Student: The target is a DUF4136 domain-containing protein from Nitrospira, and the binder is a nanobody.

Target sequence: MNQALRFAWALAVLLCLSSGCTSTMTVEANGSRKTDQPLPPHVTFAVFPTTEVEKDLAFPAYARLVARKLTEQDYKETEPTVAKLGVYLAYGVREQAADVQTSVAQSPSSYTSGSGGTGGYGTTASSAPAAGFRRYVSQVVVVVADLPQSRAAGSVVELWRGQAQTAGPIKDLSALAPLLIEAAFRHFGDETPHTVRHTFSEEEISKLRESP

Starting nanobody: EVQLVESGGGLVQAGDSLRLSCTASGRITSSHPMAWFRQAPGKEREFVSVIRRSIGLIDYADSVRGRFSISADSAKNTVYLQMNSLKPEDTAVYYCAVGGRIKQKGVRLPSSYDHWGQGTQVTVSS

The two are predicted to dock like this:
Amino acid sequence: MNQALRFAWALAVLLCLSSGCTSTMTVEANGSRKTDQPLPPHVTFAVFPTTEVEKDLAFPAYARLVARKLTEQDYKETEPTVAKLGVYLAYGVREQAADVQTSVAQSPSSYTSGSGGTGGYGTTASSAPAAGFRRYVSQVVVVVADLPQSRAAGSVVELWRGQAQTAGPIKDLSALAPLLIEAAFRHFGDETPHTVRHTFSEEEISKLRESP
Amino acid sequence: EVQLVESGGGLVQAGDSLRLSCTASGRITSSHPMAWFRQAPGKEREFVSVIRRSIGLIDYADSVRGRFSISADSAKNTVYLQMNSLKPEDTAVYYCAVGGRIKQKGVRLPSSYDHWGQGTQVTVSS
């Protein structure tokens, strides 16, 4: 009887158990300061869509998640016309290309909701498409602006910009938004010299999704 | 090309109200400033009100502040001017205007606007 084979099999089982076969999700995020001035603390804010999401029916739900992150830091939501901070929210899901789609995906028109161009990919009728081969990049961008200065200038005056993104098999942004927003706001007001990875446990994911 | 059509003008008595509408053909977003101007006989065109929703901008000329209210309906590409407590000095042709995406200062200046309606007459009798 070969003891090395038995030992190798036992080691493989032990490594799986010790590594914890639980689902986690990784989100990459960063923040960038647009001025040397720190964000004013505890002032009023309003949440705005960007042009990309202005007509999205889901925007109010994502705006509530953003507003909660700010109210947890003692900012106060108010009417857009009198708010001190404008908090601009953009988001989207883009299909990450296979080899052929990587060539096509460099076209700017194929980004937002990248599912719109799926008709060109269809030779899958003869076999089940491997859903695990389709990857999506989901992203949230948050821009904080000085609204009094923006009204005086007639254009957005940025103070801080944050973003968070994740890649994986999930196409449904509503399932990912709580994590993306949480990750972006961990860098609220800060400059990150490098992209930061945030790993979420199943328990953290559940808590973030339960707290609308 | 963006085209603007004003409506809602007319003849009213002092103290009455009117609501002007301006509907745009073409793509208008919350980032476009939309304004009302007016021109009385023998006078220069003057600023009345502006809205630019993308930065929370609503502004009024001092002569109409508190009496007039501007609003927008993005689904209909329409901006409204609610005019209350009208006075004879409010008599003018009212023009709707839309600015471009260019960086602008002086949203009260007519030169900041690229597209204009043909105007609607408002006459307030004493």

How does the starting design sit on the target?

Tutor: The structures and binding effects here are all computed predictions, not experimental results. Residues are numbered sequentially along each chain, without an antibody scheme.

The nanobody leans mainly on its CDR2 loop. Its Ile55 rests against target Ser150 and Gly154, where a helix runs into a loop. Binder Ile55 and Gly56 make backbone hydrogen bonds to target Arg151, with binder Leu57 lying alongside that arginine. Binder Arg52 hydrogen-bonds to the backbone of target Gly154, the backbone of binder Ser54 bonds to target Tyr88, and binder Ile58 touches target Thr81. From CDR1, Ser30 bonds to target Glu54 through both backbone and side chain.

Student: Each step edits the parent sequence, the best nanobody so far. What does tyrosine in place of Gly56 do?

Tutor: The predicted effect is negative. Glycine bonds through its backbone to target Arg151, whereas the tyrosine variant cannot be placed reliably on the target. There may be no room for a ring.

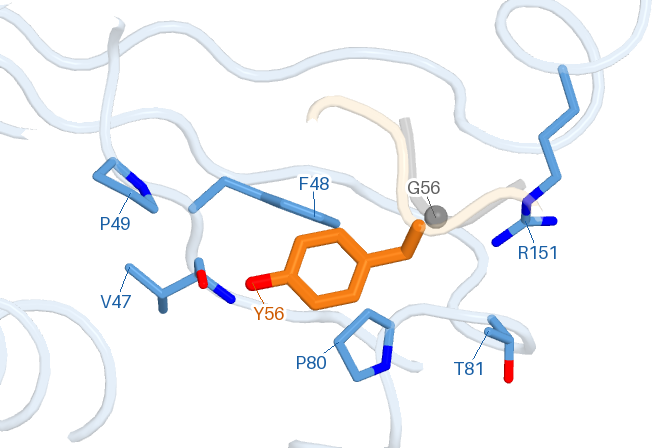
Tyrosine in place of Gly56 is laid onto the parent's pose near target Phe48, Pro80, Thr81 and Arg151, with the old residue gray, the new one orange and the target blue. These views use one predicted model apiece and draw its polar contacts as dashes; the description keeps to bonds found in a majority of the models.

Student: And serine in place of Gly56?

Tutor: That is also predicted to be negative, so glycine stays. Again no dependable pose emerges. Since serine is small, the position may need a backbone shape that glycine adopts more easily, or lack space for any side chain.

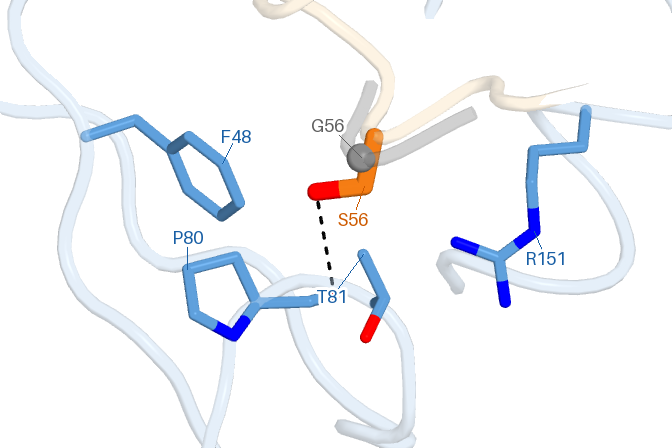
Serine in place of Gly56 is shown with target Phe48, Pro80, Thr81 and Arg151.

Student: What about glutamate in place of Gly106, in CDR3?

Tutor: The predicted effect is strongly positive, and this becomes the parent sequence. Neither residue keeps a lasting contact with the target, but other contacts shift. Binder Lys103 now rests on target Ala153, and binder Gln104 gains a backbone-to-backbone hydrogen bond with target Arg151. Binder Ile55 trades its packing against target Gly154 for packing against Arg151. Replacing a flexible glycine perhaps settles CDR3 into a shape that reaches the helix.

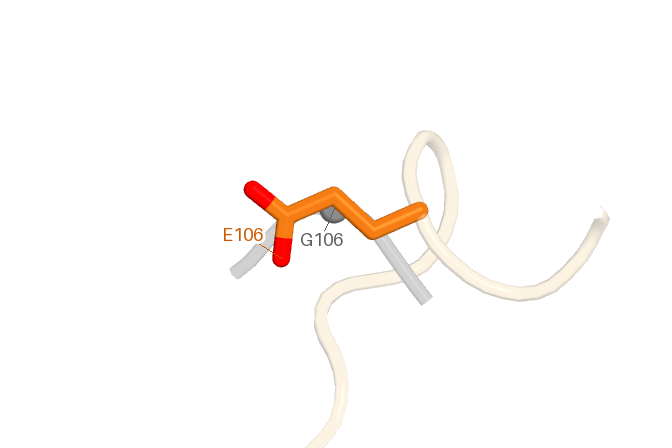
Glutamate in place of Gly106 is shown with no target residue near enough to draw.

Student: How does lysine in place of Ser54 fare?

Tutor: It has a large negative predicted effect. Serine's backbone bonds to Tyr88 on a target strand, but with lysine the binding arrangement becomes uncertain. A long, charged side chain may not fit this stretch of CDR2.

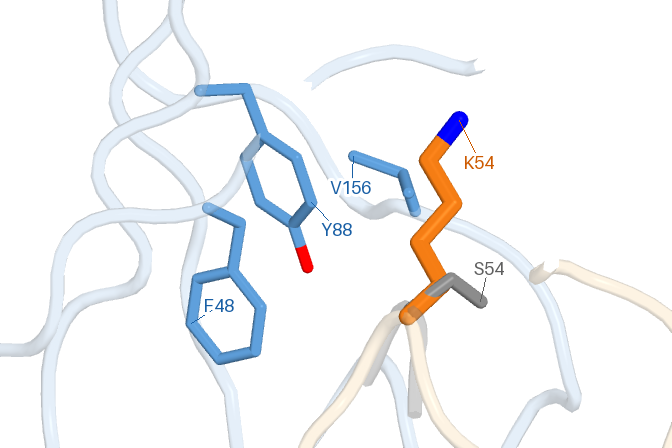
Lysine in place of Ser54 is laid onto the parent's pose beside target Phe48, Tyr88 and Val156.

Student: What follows from alanine in place of Pro33, in CDR1?

Tutor: The prediction is positive, and alanine is carried forward. Neither residue touches the target consistently, so the contacts do not explain the gain. Removing proline's ring might let the loop relax.

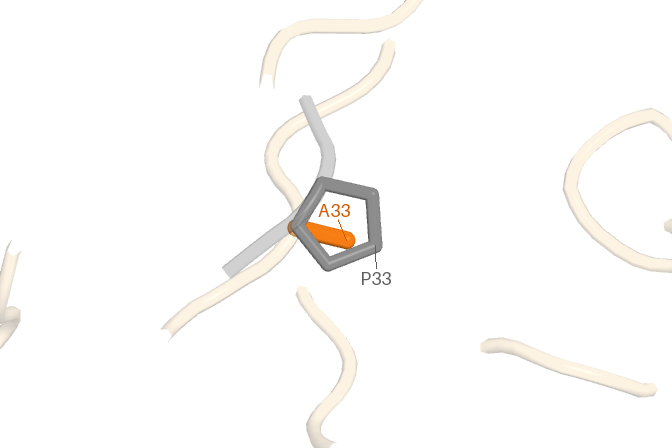
Alanine in place of Pro33 appears with no target residue within drawing range.

Student: And leucine in place of Ile55?

Tutor: This edit has a positive predicted effect and joins the parent sequence. Leucine keeps the packing against target Ser150 and Arg151 and the backbone bond to Arg151, while also reaching target Gly154. Binder Gln104 adds a backbone-to-backbone bond with target Ala152. Leucine and isoleucine are equally sized and hydrophobic, but leucine branches farther from the backbone, which may suit the end of the helix better.

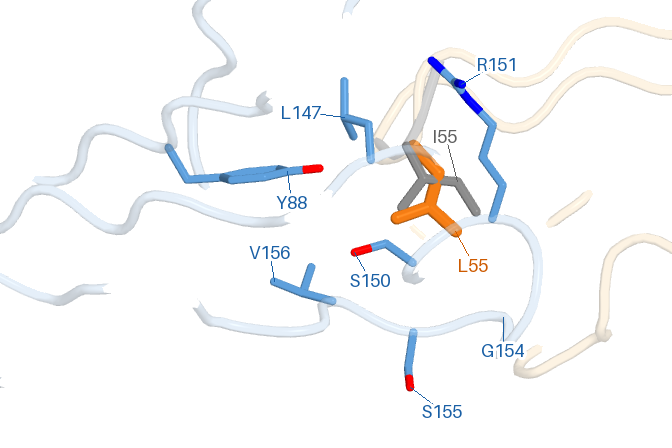
Leucine in place of Ile55 is shown among target Tyr88, Leu147, Ser150, Arg151 and Gly154.

Student: What does lysine in place of Arg53 do?

Tutor: Its predicted effect is neutral, so arginine remains. Either CDR2 residue only grazes target Phe48, and the swap preserves the charge, which probably leaves little to change.

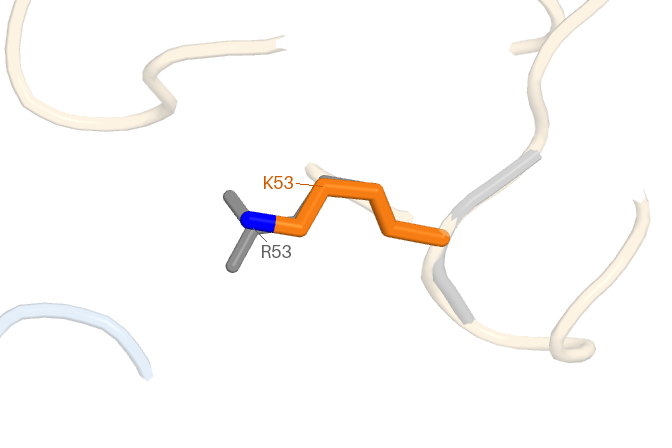
Lysine in place of Arg53 is shown without target residues, none being close enough to draw.

Student: How about lysine in place of Ser30?

Tutor: The predicted effect is strongly negative. Serine's side-chain hydrogen bond to target Glu54 goes, although lysine lies against target Pro49 and Glu54 and bonds to the glutamate through its backbone. Binder Gln104 also loses its bond to target Ala152. A short hydroxyl seems to suit this spot better, even though lysine and glutamate carry opposite charges.

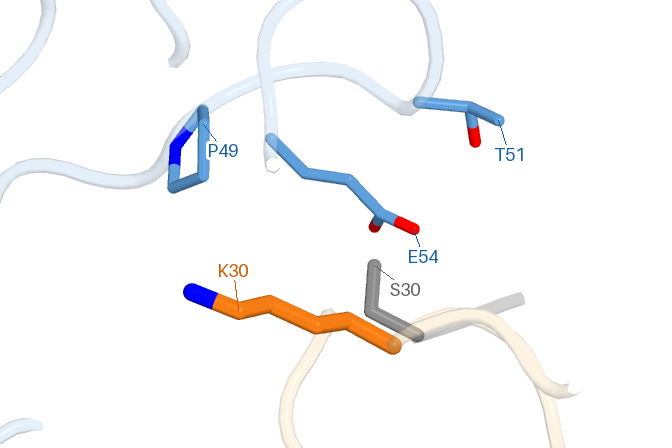
Lysine in place of Ser30 is shown with target Pro49, Thr51 and Glu54.

Student: What happens with asparagine in place of Gly56?

Tutor: A large negative effect is predicted. Where glycine bonds to target Arg151, asparagine leaves the nanobody without a trustworthy placement. Asparagine often tolerates glycine-like backbone angles, so crowding may be part of the problem.

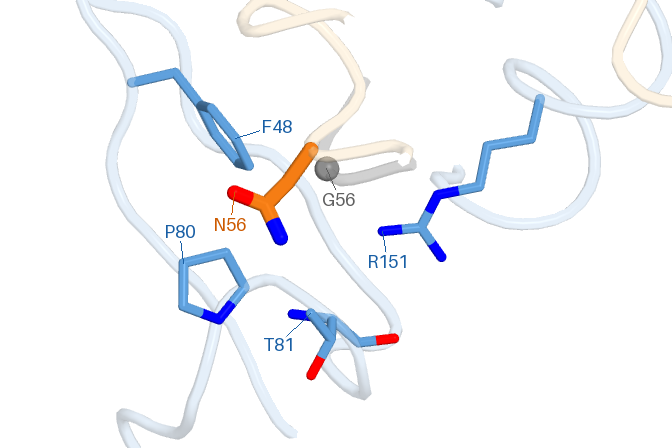
Asparagine in place of Gly56 appears near target Phe48, Pro80, Thr81 and Arg151.

Student: And asparagine in place of Gln104?

Tutor: This step comes out negative in the prediction, and glutamine stays. The backbone bonds to target Arg151 and Ala152 survive, but the packing against Arg151 disappears. Asparagine is one methylene shorter and probably cannot lie along the arginine as glutamine does.

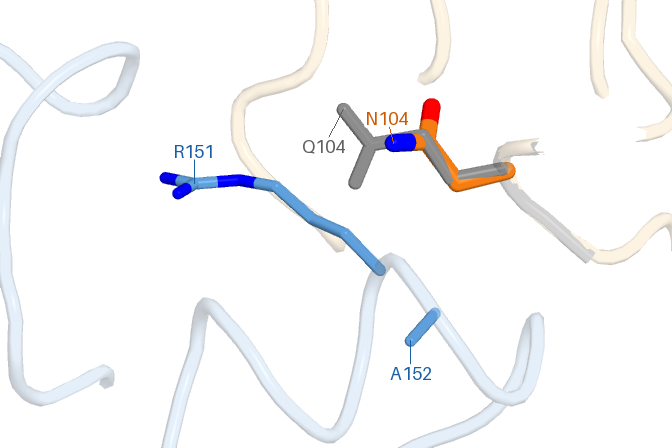
Asparagine in place of Gln104 is shown beside target Arg151 and Ala152.

Student: What about valine in place of Ile58?

Tutor: The predicted effect is essentially nil, leaving the parent sequence unchanged. Both residues rest against Thr81 in a target loop, so the smaller branched hydrophobic side chain appears sufficient.

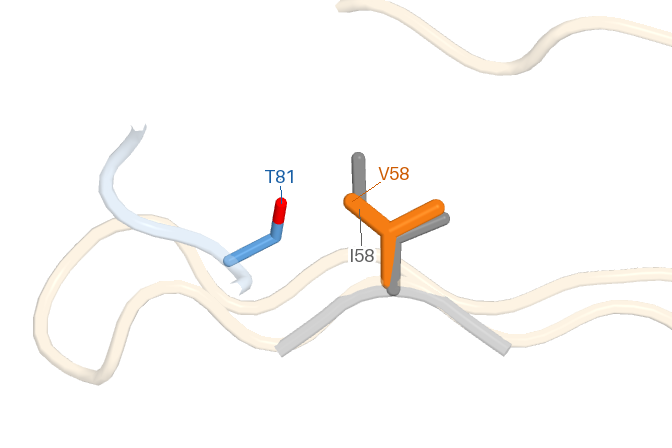
Valine in place of Ile58 is shown with target Thr81.

Student: And asparagine in place of Ile58?

Tutor: Here the predicted effect is negative. Asparagine still touches target Thr81, so contact alone does not explain it. Taken with valine, the result suggests a preference for a nonpolar, branched side chain, perhaps to meet threonine's methyl group.

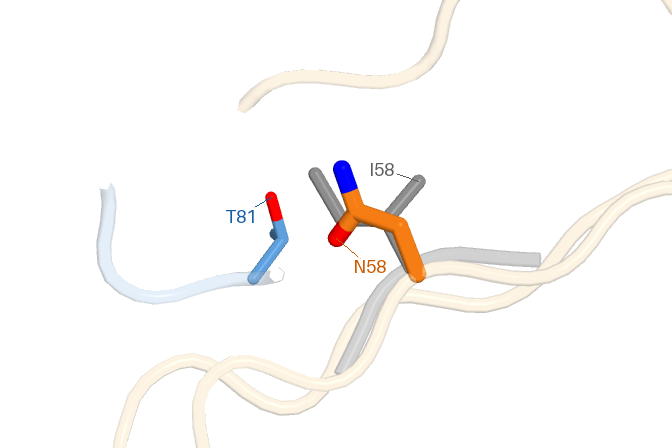
Asparagine in place of Ile58 appears next to target Thr81.

Student: How does tyrosine in place of Leu57 compare?

Tutor: It is predicted to be neutral, and leucine is retained. Tyrosine lies against target Arg151 as leucine does, while binder Ile58 loses contact with target Thr81. The ring seems tolerated without offering a net benefit.

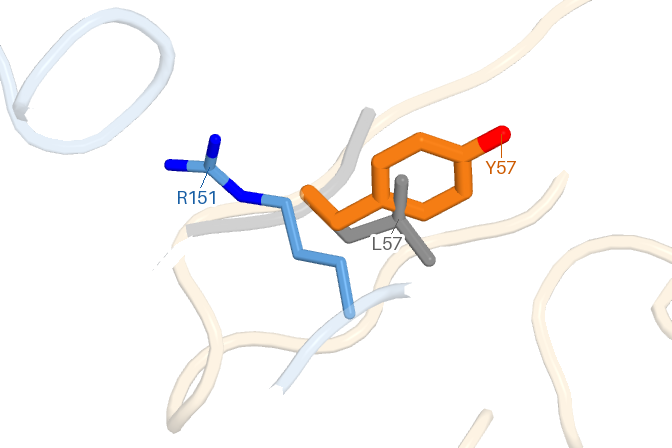
Tyrosine in place of Leu57 is shown with target Arg151.

Student: What does leucine in place of Gly56 give?

Tutor: A strongly negative predicted effect. Glycine's arrangement, bonded to target Arg151, again gives way to an uncertain pose. Aromatic, small, polar and aliphatic replacements all fare worse, which points to a need for glycine itself.

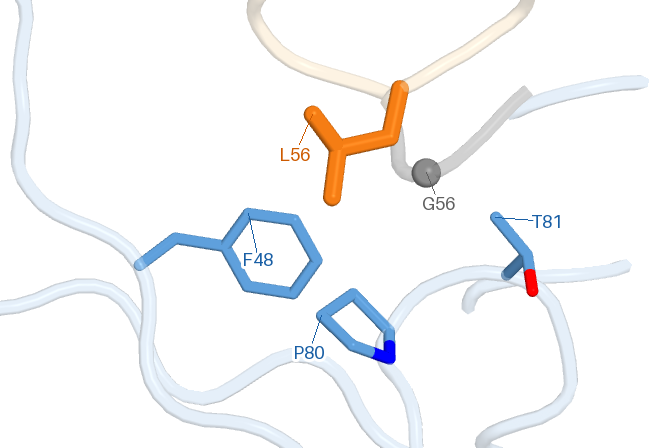
Leucine in place of Gly56 is shown near target Phe48, Pro80 and Thr81.

Student: And glutamine in place of Arg52?

Tutor: The predicted effect is positive, making this the new parent sequence. Arginine presses against target Gly154 and bonds to its backbone, whereas glutamine only brushes it. Binder Leu55 gains contact with target Ser155, and binder Gln104 loses its bond to target Ala152. The contacts do not clearly account for the gain. A shorter, uncharged neighbour may let Leu55 settle better against the target loop.

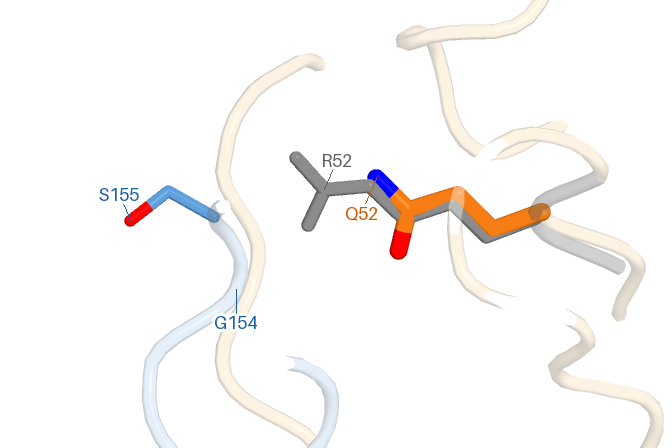
Glutamine in place of Arg52 is shown with target Gly154 and Ser155.

Student: What about glutamine in place of Arg101, in CDR3?

Tutor: No appreciable effect is predicted, so arginine stays. It skims target Gly154, and glutamine skims both Gly154 and Ser155. Such light contact probably contributes little either way.

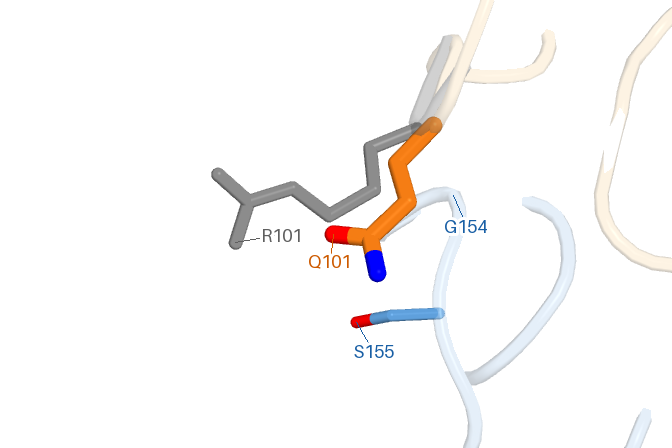
Glutamine in place of Arg101 appears beside target Gly154 and Ser155.

Student: Which design is best overall?

Tutor: The one with alanine in place of Pro33, glutamine in place of Arg52, leucine in place of Ile55 and glutamate in place of Gly106. Relative to the start, the predicted effect is strongly positive, and the interface is modelled with confidence.

Final sequence: EVQLVESGGGLVQAGDSLRLSCTASGRITSSHAMAWFRQAPGKEREFVSVIQRSLGLIDYADSVRGRFSISADSAKNTVYLQMNSLKPEDTAVYYCAVGGRIKQKEVRLPSSYDHWGQGTQVTVSS

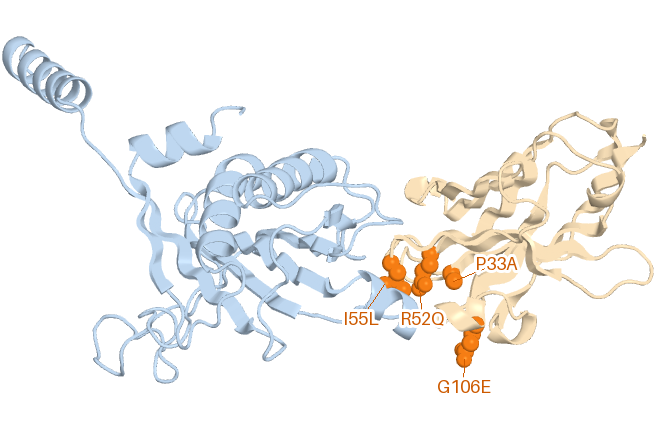
The whole final complex shows the target in pale blue and the binder in pale orange, with side chains that differ from the start as orange spheres.

Student: So what does this target want from a binder?

Tutor: The predictions favor gripping the target's helix end and loop, from Ser150 to Ser155, through hydrophobic packing and backbone hydrogen bonds. Binder Leu55 is central, and it joins Gly56 and Gln104 in bonding to target Arg151. Glutamine is preferred over the shorter asparagine at 104, while binder Lys103 covers target Ala152 and Ala153.

Around that core, they favor small serines at binder positions 30 and 54, facing target Glu54 and Tyr88, and isoleucine or valine at 58 against target Thr81. Binder Thr29 adds contact with target Thr51. Binder Glu106, Ala33 and Gln52 are favored despite little or no direct contact, whereas positions 53, 57 and 101 tolerate the replacements tried. The predictions argue against replacing binder Gly56, putting lysine at 30 or 54, or putting asparagine at 58 or 104.